Engineer: The target is the viral A-type inclusion protein from Siphonobacter, possibly a single domain of it: MKTGCLPLLFIAALTACQNPPKEDLTKFQKEVEGMHDKIMGPYMQIADLQEEIRQQIAKDTTQRAQGDSLIEALGKAEKGMDEWMGSYNGDTLLDLSPEKGKAYLEAEKAKVTAVEQQTSSSVAAAKAFLKK

The starting minibinder is: MSAYEIFKEAGKFLDPKERDELAVAIFEKEFEEKGSAKKVIDLFIELAERFKGNSDLKNGVFLGFKQYMEELKEENPEAGEELERLAREYKKSL

Computed backbone of the complex, before any changes:
Amino acid sequence: MKTGCLPLLFIAALTACQNPPKEDLTKFQKEVEGMHDKIMGPYMQIADLQEEIRQQIAKDTTQRAQGDSLIEALGKAEKGMDEWMGSYNGDTLLDLSPEKGKAYLEAEKAKVTAVEQQTSSSVAAAKAFLKK
Amino acid sequence: MSAYEIFKEAGKFLDPKERDELAVAIFEKEFEEKGSAKKVIDLFIELAERFKGNSDLKNGVFLGFKQYMEELKEENPEAGEELERLAREYKKSL
């Protein structure tokens, strides 16, 4: 056990070092894209939630300020998601060094994380307002 | 060459804005040829499903469809509103 572990640990360390940064970036890229994919469901509900809120505040004007704020927050989330989809380009990694590719994905992860938080919170607040 | 094959082969050489524009052209051609919002939504559903594993192309299809729908609503309100209704029904079915 103990004498056999040193060669295996050395081989494992070399294997881990030889798992190229490109394979690590593939996993990271899948993570970032997967975060966006999780947002797609709530994102696709936004237009319907905005219309339902408009209908509710038309019937109850005491709720108009709250409803308008929710519609605005949903709109900002939708715009953030549209902007991310329109700017994100996984093909950028093909032309970048591993270090620059990692930096690109870190920046894109930060953007999609912000979109996720904005979408999740605005959709949840809208649903609470509509008693869904 | 199908809309799928065109977008798959050309889209990989395009940046995000160019992919969006190509998707718009593909949906515009479908409406021009078929005269039917139903055929446009069917094409959108096919492309969305077939590009599930390719976020860059899928994003182009989604944004291009959204942009085309808004353009169609302006140019042909009856067809554009029908396309919007069908898109809403598709989203509810998910």

Analyst: All structures and effects on binding here are predictions, not measurements, and may be mistaken.

Engineer: The first substitution is K91R, in the binder's helix 5, where lysine rests against the target's M44. What happens?

Analyst: Predicted affinity increases, and this design becomes the reference, the one to build on and compare against. Arginine still lies against M44, and adds a hydrogen bond to its backbone and a salt bridge to target D48. Its broad guanidinium group probably lets it serve both partners at once.

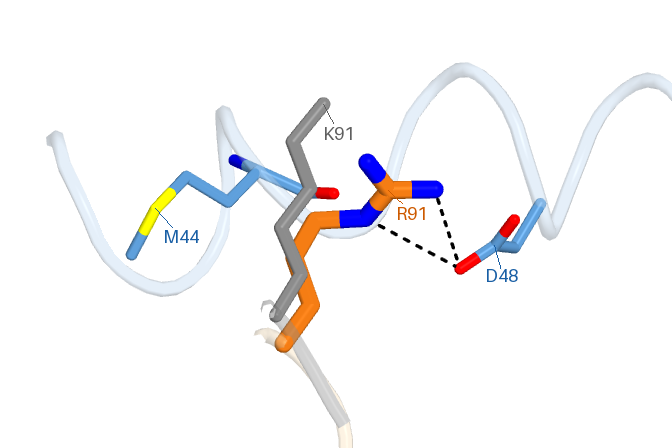
K91R is shown by target M44 and D48, with the old side chain gray, the new one orange and target residues blue. Dashes in these pictures mark polar contacts in a single prediction; some don't hold up in repeat predictions, and the text doesn't count them.

Engineer: In binder helix 2, R19 hydrogen-bonds to target N89 and forms a salt bridge with D91. What does R19H do?

Analyst: Computed binding goes down sharply, and the model cannot place the binder reliably. Histidine is shorter and mostly uncharged, so it is probably a poor partner for the aspartate.

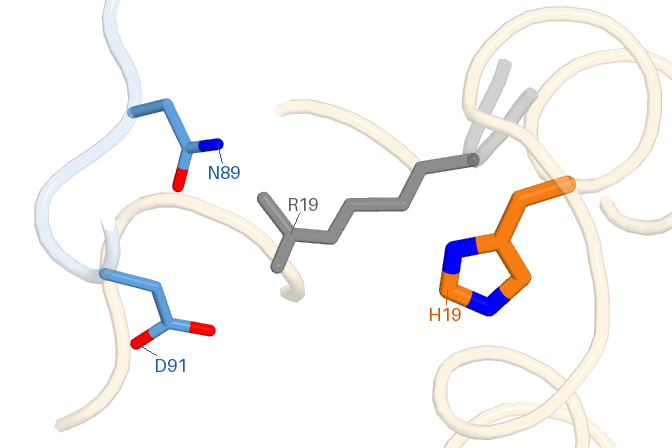
R19H is shown beside target N89 and D91.

Engineer: How about D56N with R88V? D56, in binder helix 4, touches target N89 and hydrogen-bonds to the backbone of G90 and D91, though it sits near the negative charges of E33 and D91. R88, in helix 5, lies against target D48 in a salt bridge.

Analyst: That design is much less likely to bind, by the model. N56 keeps only the N89 contact, V88 hardly reaches D48, and binder R19 trades its N89 and D91 bonds for one to the target's M85 backbone. Either substitution could be responsible.

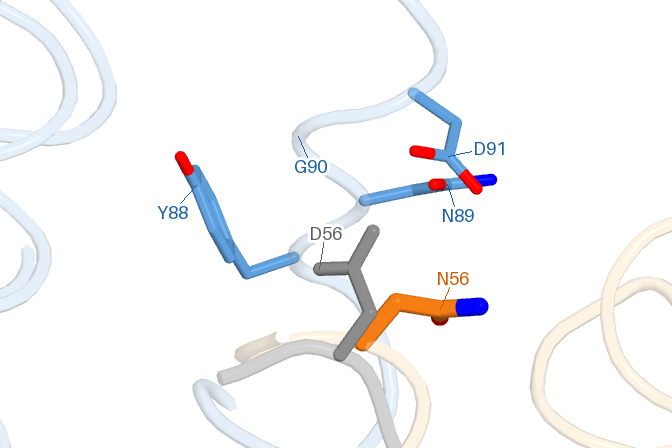
D56N appears with target Y88, N89, G90 and D91.

Engineer: And D56Q alone, replacing that same backbone-binding aspartate?

Analyst: Predicted affinity decreases steeply. Glutamine touches target Y88 and N89 and keeps the G90 backbone bond, but bonds to the side chain of D91 instead of its backbone. Binder P16 also loses contact with target G86 and S87. The extra length may shift how the binder sits on this loop.

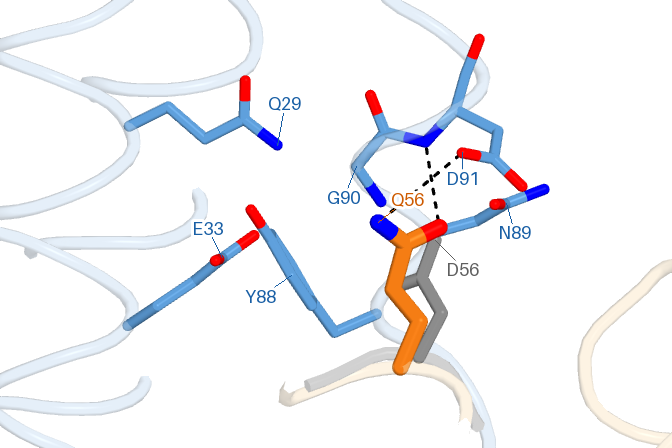
D56Q is drawn among target Q29, E33 and Y88 through D91.

Engineer: What if D56W puts a large ring where the aspartate meets that loop?

Analyst: Computed binding goes far down. Tryptophan leans on target Y88 and N89 with neither backbone bond, and binder P16 comes away from target G86, S87 and N89. Aspartate's compact hydrogen bonding seems to outweigh any repulsion from the nearby acids.

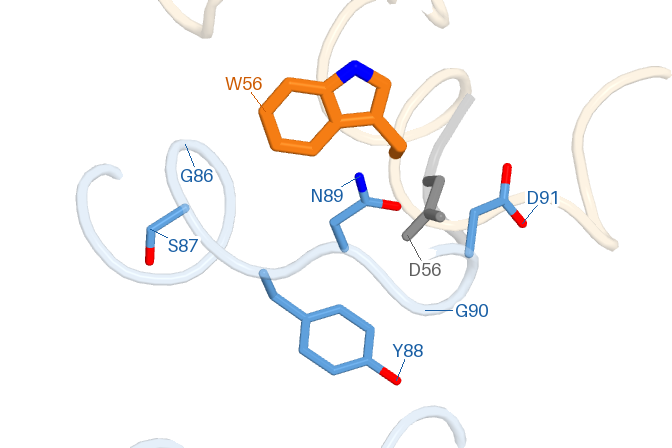
D56W is shown along target G86 through D91.

Engineer: K66, in binder helix 4, hydrogen-bonds to target Y43 and makes salt bridges with E78 and D82. How does K66Y fare?

Analyst: By the model, it is far less likely to bind. No dependable arrangement of the complex emerges, but a neutral ring presumably cannot replace a positive charge between two acids.

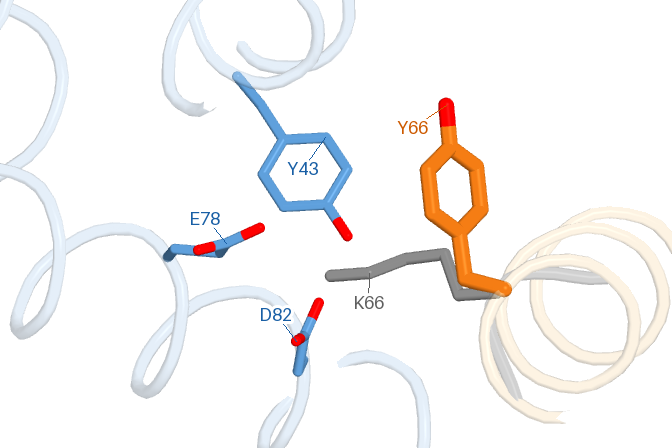
K66Y is overlaid on the reference's pose, near target Y43, E78 and D82.

Engineer: Back at binder R19, the partner of target N89 and D91, what about R19Y?

Analyst: There is a large decrease in predicted affinity, and the binder's position becomes uncertain. Tyrosine can donate a hydrogen bond, but it lacks the positive charge, which may be what counts.

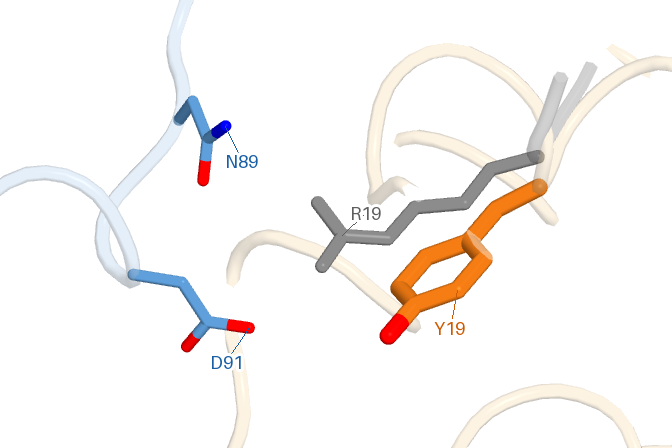
R19Y appears next to target N89 and D91.

Engineer: Next, L63K comes with R88L. L63, in binder helix 4, sits against target D82 and M85, while binder R88 pairs with target D48. What is the result?

Analyst: Computed binding goes down a long way, leaving no trustworthy contacts to inspect. Lysine may be uncomfortable against methionine, and leucine cannot form a salt bridge, but these effects cannot be separated. The reference still carries only K91R.

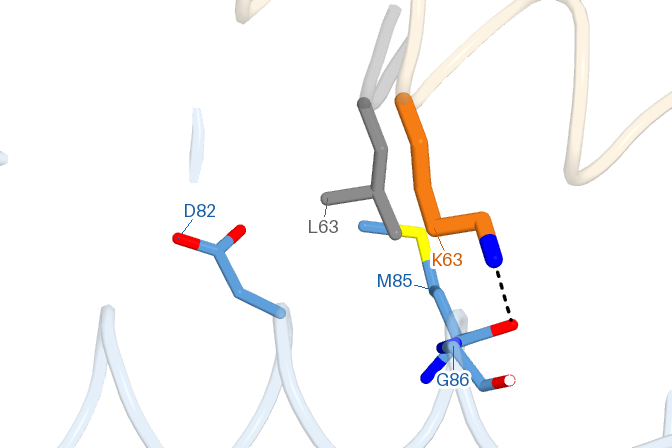
L63K is shown with target D82, M85 and G86.

Engineer: S55, in binder helix 4, touches target E33. What follows from S55L?

Analyst: The design is more likely to bind, by the model, and becomes the reference. Leucine keeps the E33 contact and reaches target H36, W84 and Y88, probably covering an aromatic patch that serine is too small and polar to use. Elsewhere, binder F62 gains contact with target Y43, and binder R19 leaves N89 and D91 for the target's M85 backbone.

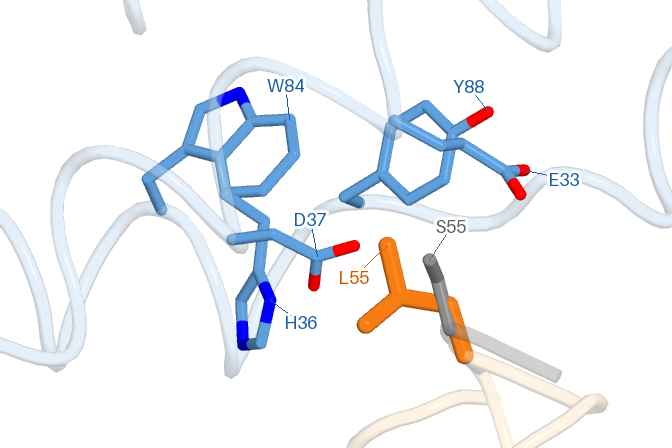
S55L is drawn among target E33, H36, D37, W84 and Y88.

Engineer: With binder R19 now hydrogen-bonded to that backbone, what does R19P do?

Analyst: Predicted affinity decreases greatly. Proline makes no lasting contact with the target, and binder L55 loses target W84. Besides removing the charge, proline may distort helix 2.

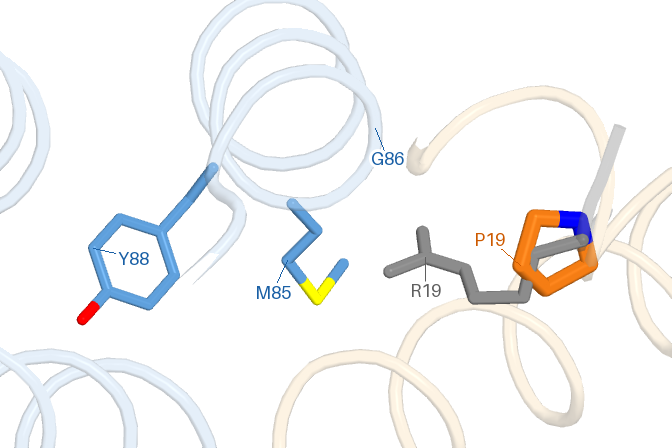
R19P appears with target M85, G86 and Y88.

Engineer: Suppose R19A and K66M come together, replacing the binder arginine at target M85 and the lysine at target Y43, E78 and D82?

Analyst: Computed binding goes down heavily, and the model settles on no clear placement. Removing two positive charges facing an acidic surface is a plausible cause, though the share of each is unknown.

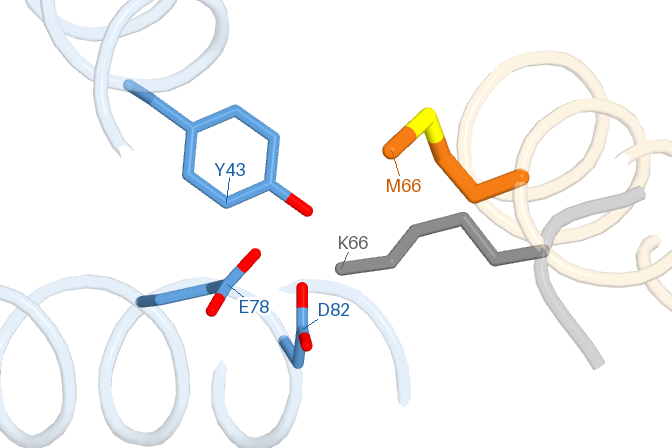
K66M is shown beside target Y43, E78 and D82.

Engineer: P16, in binder helix 2, rests on target N89. How does P16E compare?

Analyst: It is much less likely to bind, by the model. Glutamate touches target G86 and S87 instead, while binder R19 moves from the target's M85 backbone back to D91. Those contacts do not clearly explain so large a loss; the added negative charge or the loss of proline's rigidity may matter.

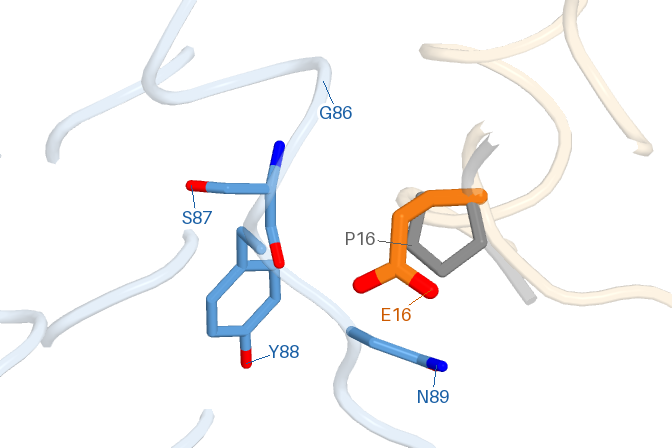
P16E is drawn near target G86, S87, Y88 and N89.

Engineer: Now take D15N, in a binder loop, with K58F, in helix 4. Neither old residue has a consistent target contact in the reference. What changes?

Analyst: Computed binding goes up, and both substitutions join the reference. F58 lies against target H36 and M40, whose ring and nonpolar chain suit phenylalanine, while N15 stays off the target. Binder R19 regains its bonds to target N89 and D91. F58 looks the likelier contributor, but removing a negative charge could also help, and neither substitution appears alone.

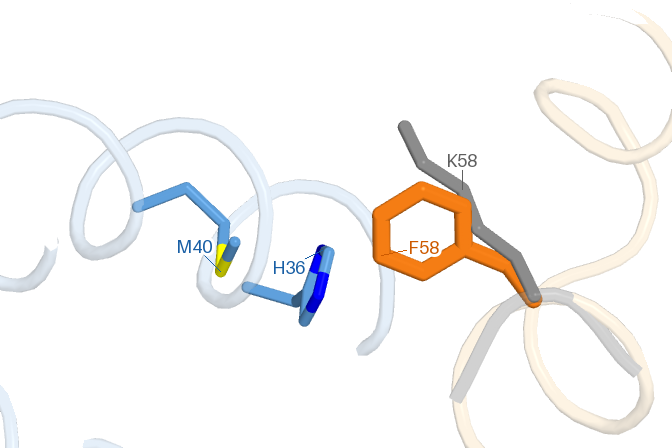
K58F is shown with target H36 and M40.

Engineer: Its neighbor in the binder, N59, touches target M85 and hydrogen-bonds to its backbone. What about N59F?

Analyst: Predicted affinity decreases. The ring contacts target H36, W84, M85 and Y88, but the backbone bond is gone and binder L55 loses W84 and Y88. It seems to compete for a patch that leucine already covers.

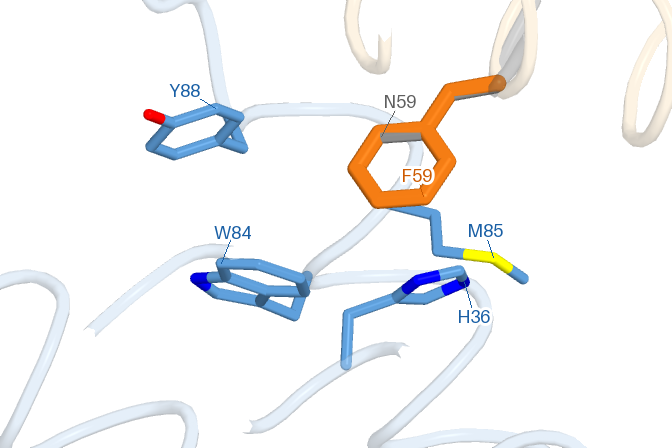
N59F appears among target H36, W84, M85 and Y88.

Engineer: And R19K, with the binder's arginine once more bonded to target N89 and D91?

Analyst: Computed binding is about level, so the reference keeps arginine. Lysine only grazes D91, which suggests that a positive charge in this area matters more than the exact bonds.

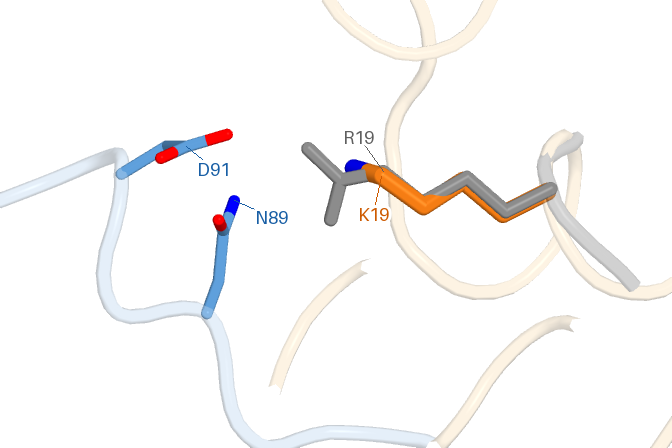
R19K is drawn beside target N89 and D91.

Engineer: What comes of F58R with N59I? In the reference, binder F58 covers target H36 and M40, and binder N59 bonds to the target's M85 backbone.

Analyst: By the model, this design is less likely to bind. R58 forms a salt bridge with target D37 in place of the ring's contacts, and I59 touches H36 and M85 without the hydrogen bond. Binder L55 also loses target W84. The new salt bridge apparently cannot offset the combined losses.

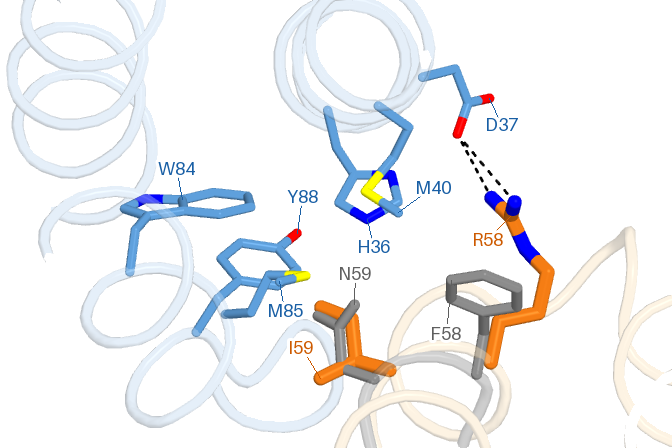
N59I and F58R are shown with target H36, D37, M40, W84, M85 and Y88.

Engineer: Consider D56S with R91W. Binder D56 holds the backbone of target G90 and D91, and binder R91 bonds to target M44 and D48. How do they do?

Analyst: Computed binding goes down. Serine only brushes the target loop, and tryptophan stays against M44 without the backbone bond or salt bridge. Both sites lose polar contacts, so either may contribute.

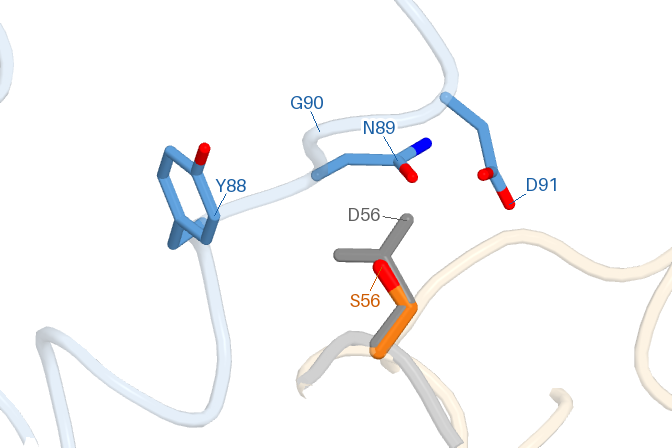
D56S appears near target Y88, N89, G90 and D91.

Engineer: What if that same R91W is paired with R19L, replacing the binder's link to target N89 and D91?

Analyst: Predicted affinity decreases here too. L19 has no stable contact, and W91 again simply rests on target M44. Both lost salt bridges may matter, but without R91W alone its own cost is unclear.

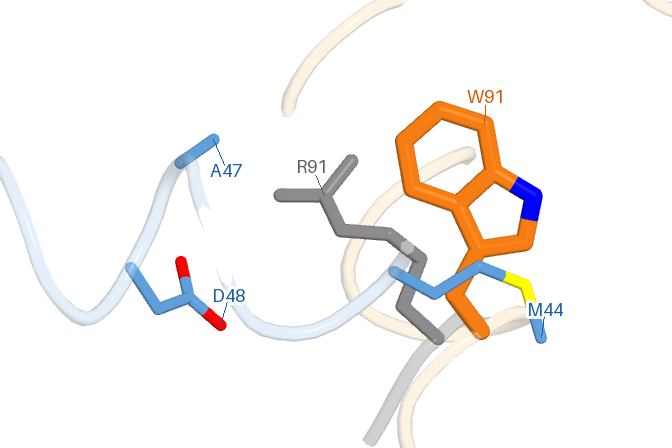
R91W is drawn with target M44, A47 and D48.

Engineer: Y4, in binder helix 1, has no regular contact with the target. What does Y4F do?

Analyst: Predicted affinity is essentially unchanged, and the reference stays. Phenylalanine is also clear of the target, so the missing hydroxyl probably matters little.

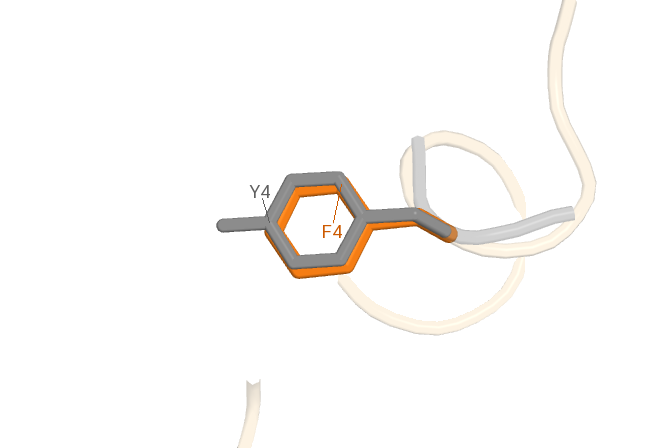
Y4F is shown with no target residue near enough to draw.

Engineer: Which design ranks highest overall?

Analyst: The one carrying D15N, S55L, K58F and K91R. Its predicted affinity is far above that of the start, and its interface is modelled with confidence. Its sequence is: MSAYEIFKEAGKFLNPKERDELAVAIFEKEFEEKGSAKKVIDLFIELAERFKGNLDLFNGVFLGFKQYMEELKEENPEAGEELERLAREYRKSL

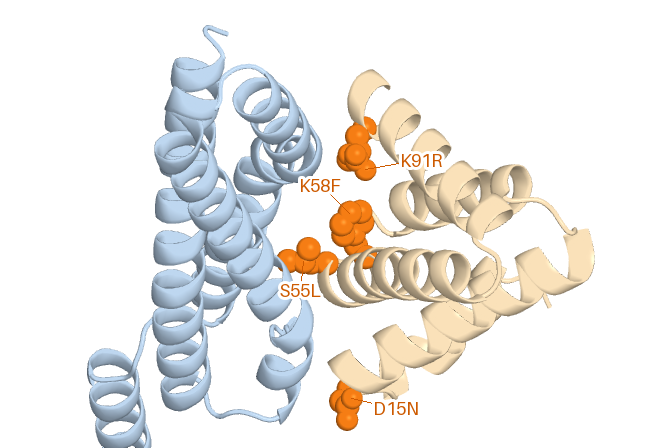
The whole final complex has the target in pale blue, the binder in pale orange and side chains that differ from the start as orange spheres.

Engineer: So what does this target want from a binder?

Analyst: The predictions favor a nonpolar face on helix 4 with positive charges around it. Binder L55 covers target H36, W84 and Y88, and binder F58 covers target H36 and M40. The binder's F62 and L63 extend that face over target Y43 and M85, although neither is varied alone. Around it, the favored binder residues are arginine or lysine at 19 near target D91, lysine at 66 between target E78 and D82, and arginine at 91, which joins binder R88 at target D48.

They also favor short polar side chains that bond to the target's backbone, aspartate at binder position 56 and asparagine at 59, along with proline at 16. They argue against neutral residues at 19 or 66, glutamate at 16, bulky nonpolar groups at 59 that appear to crowd L55, and replacing D56 merely because it sits near other acids.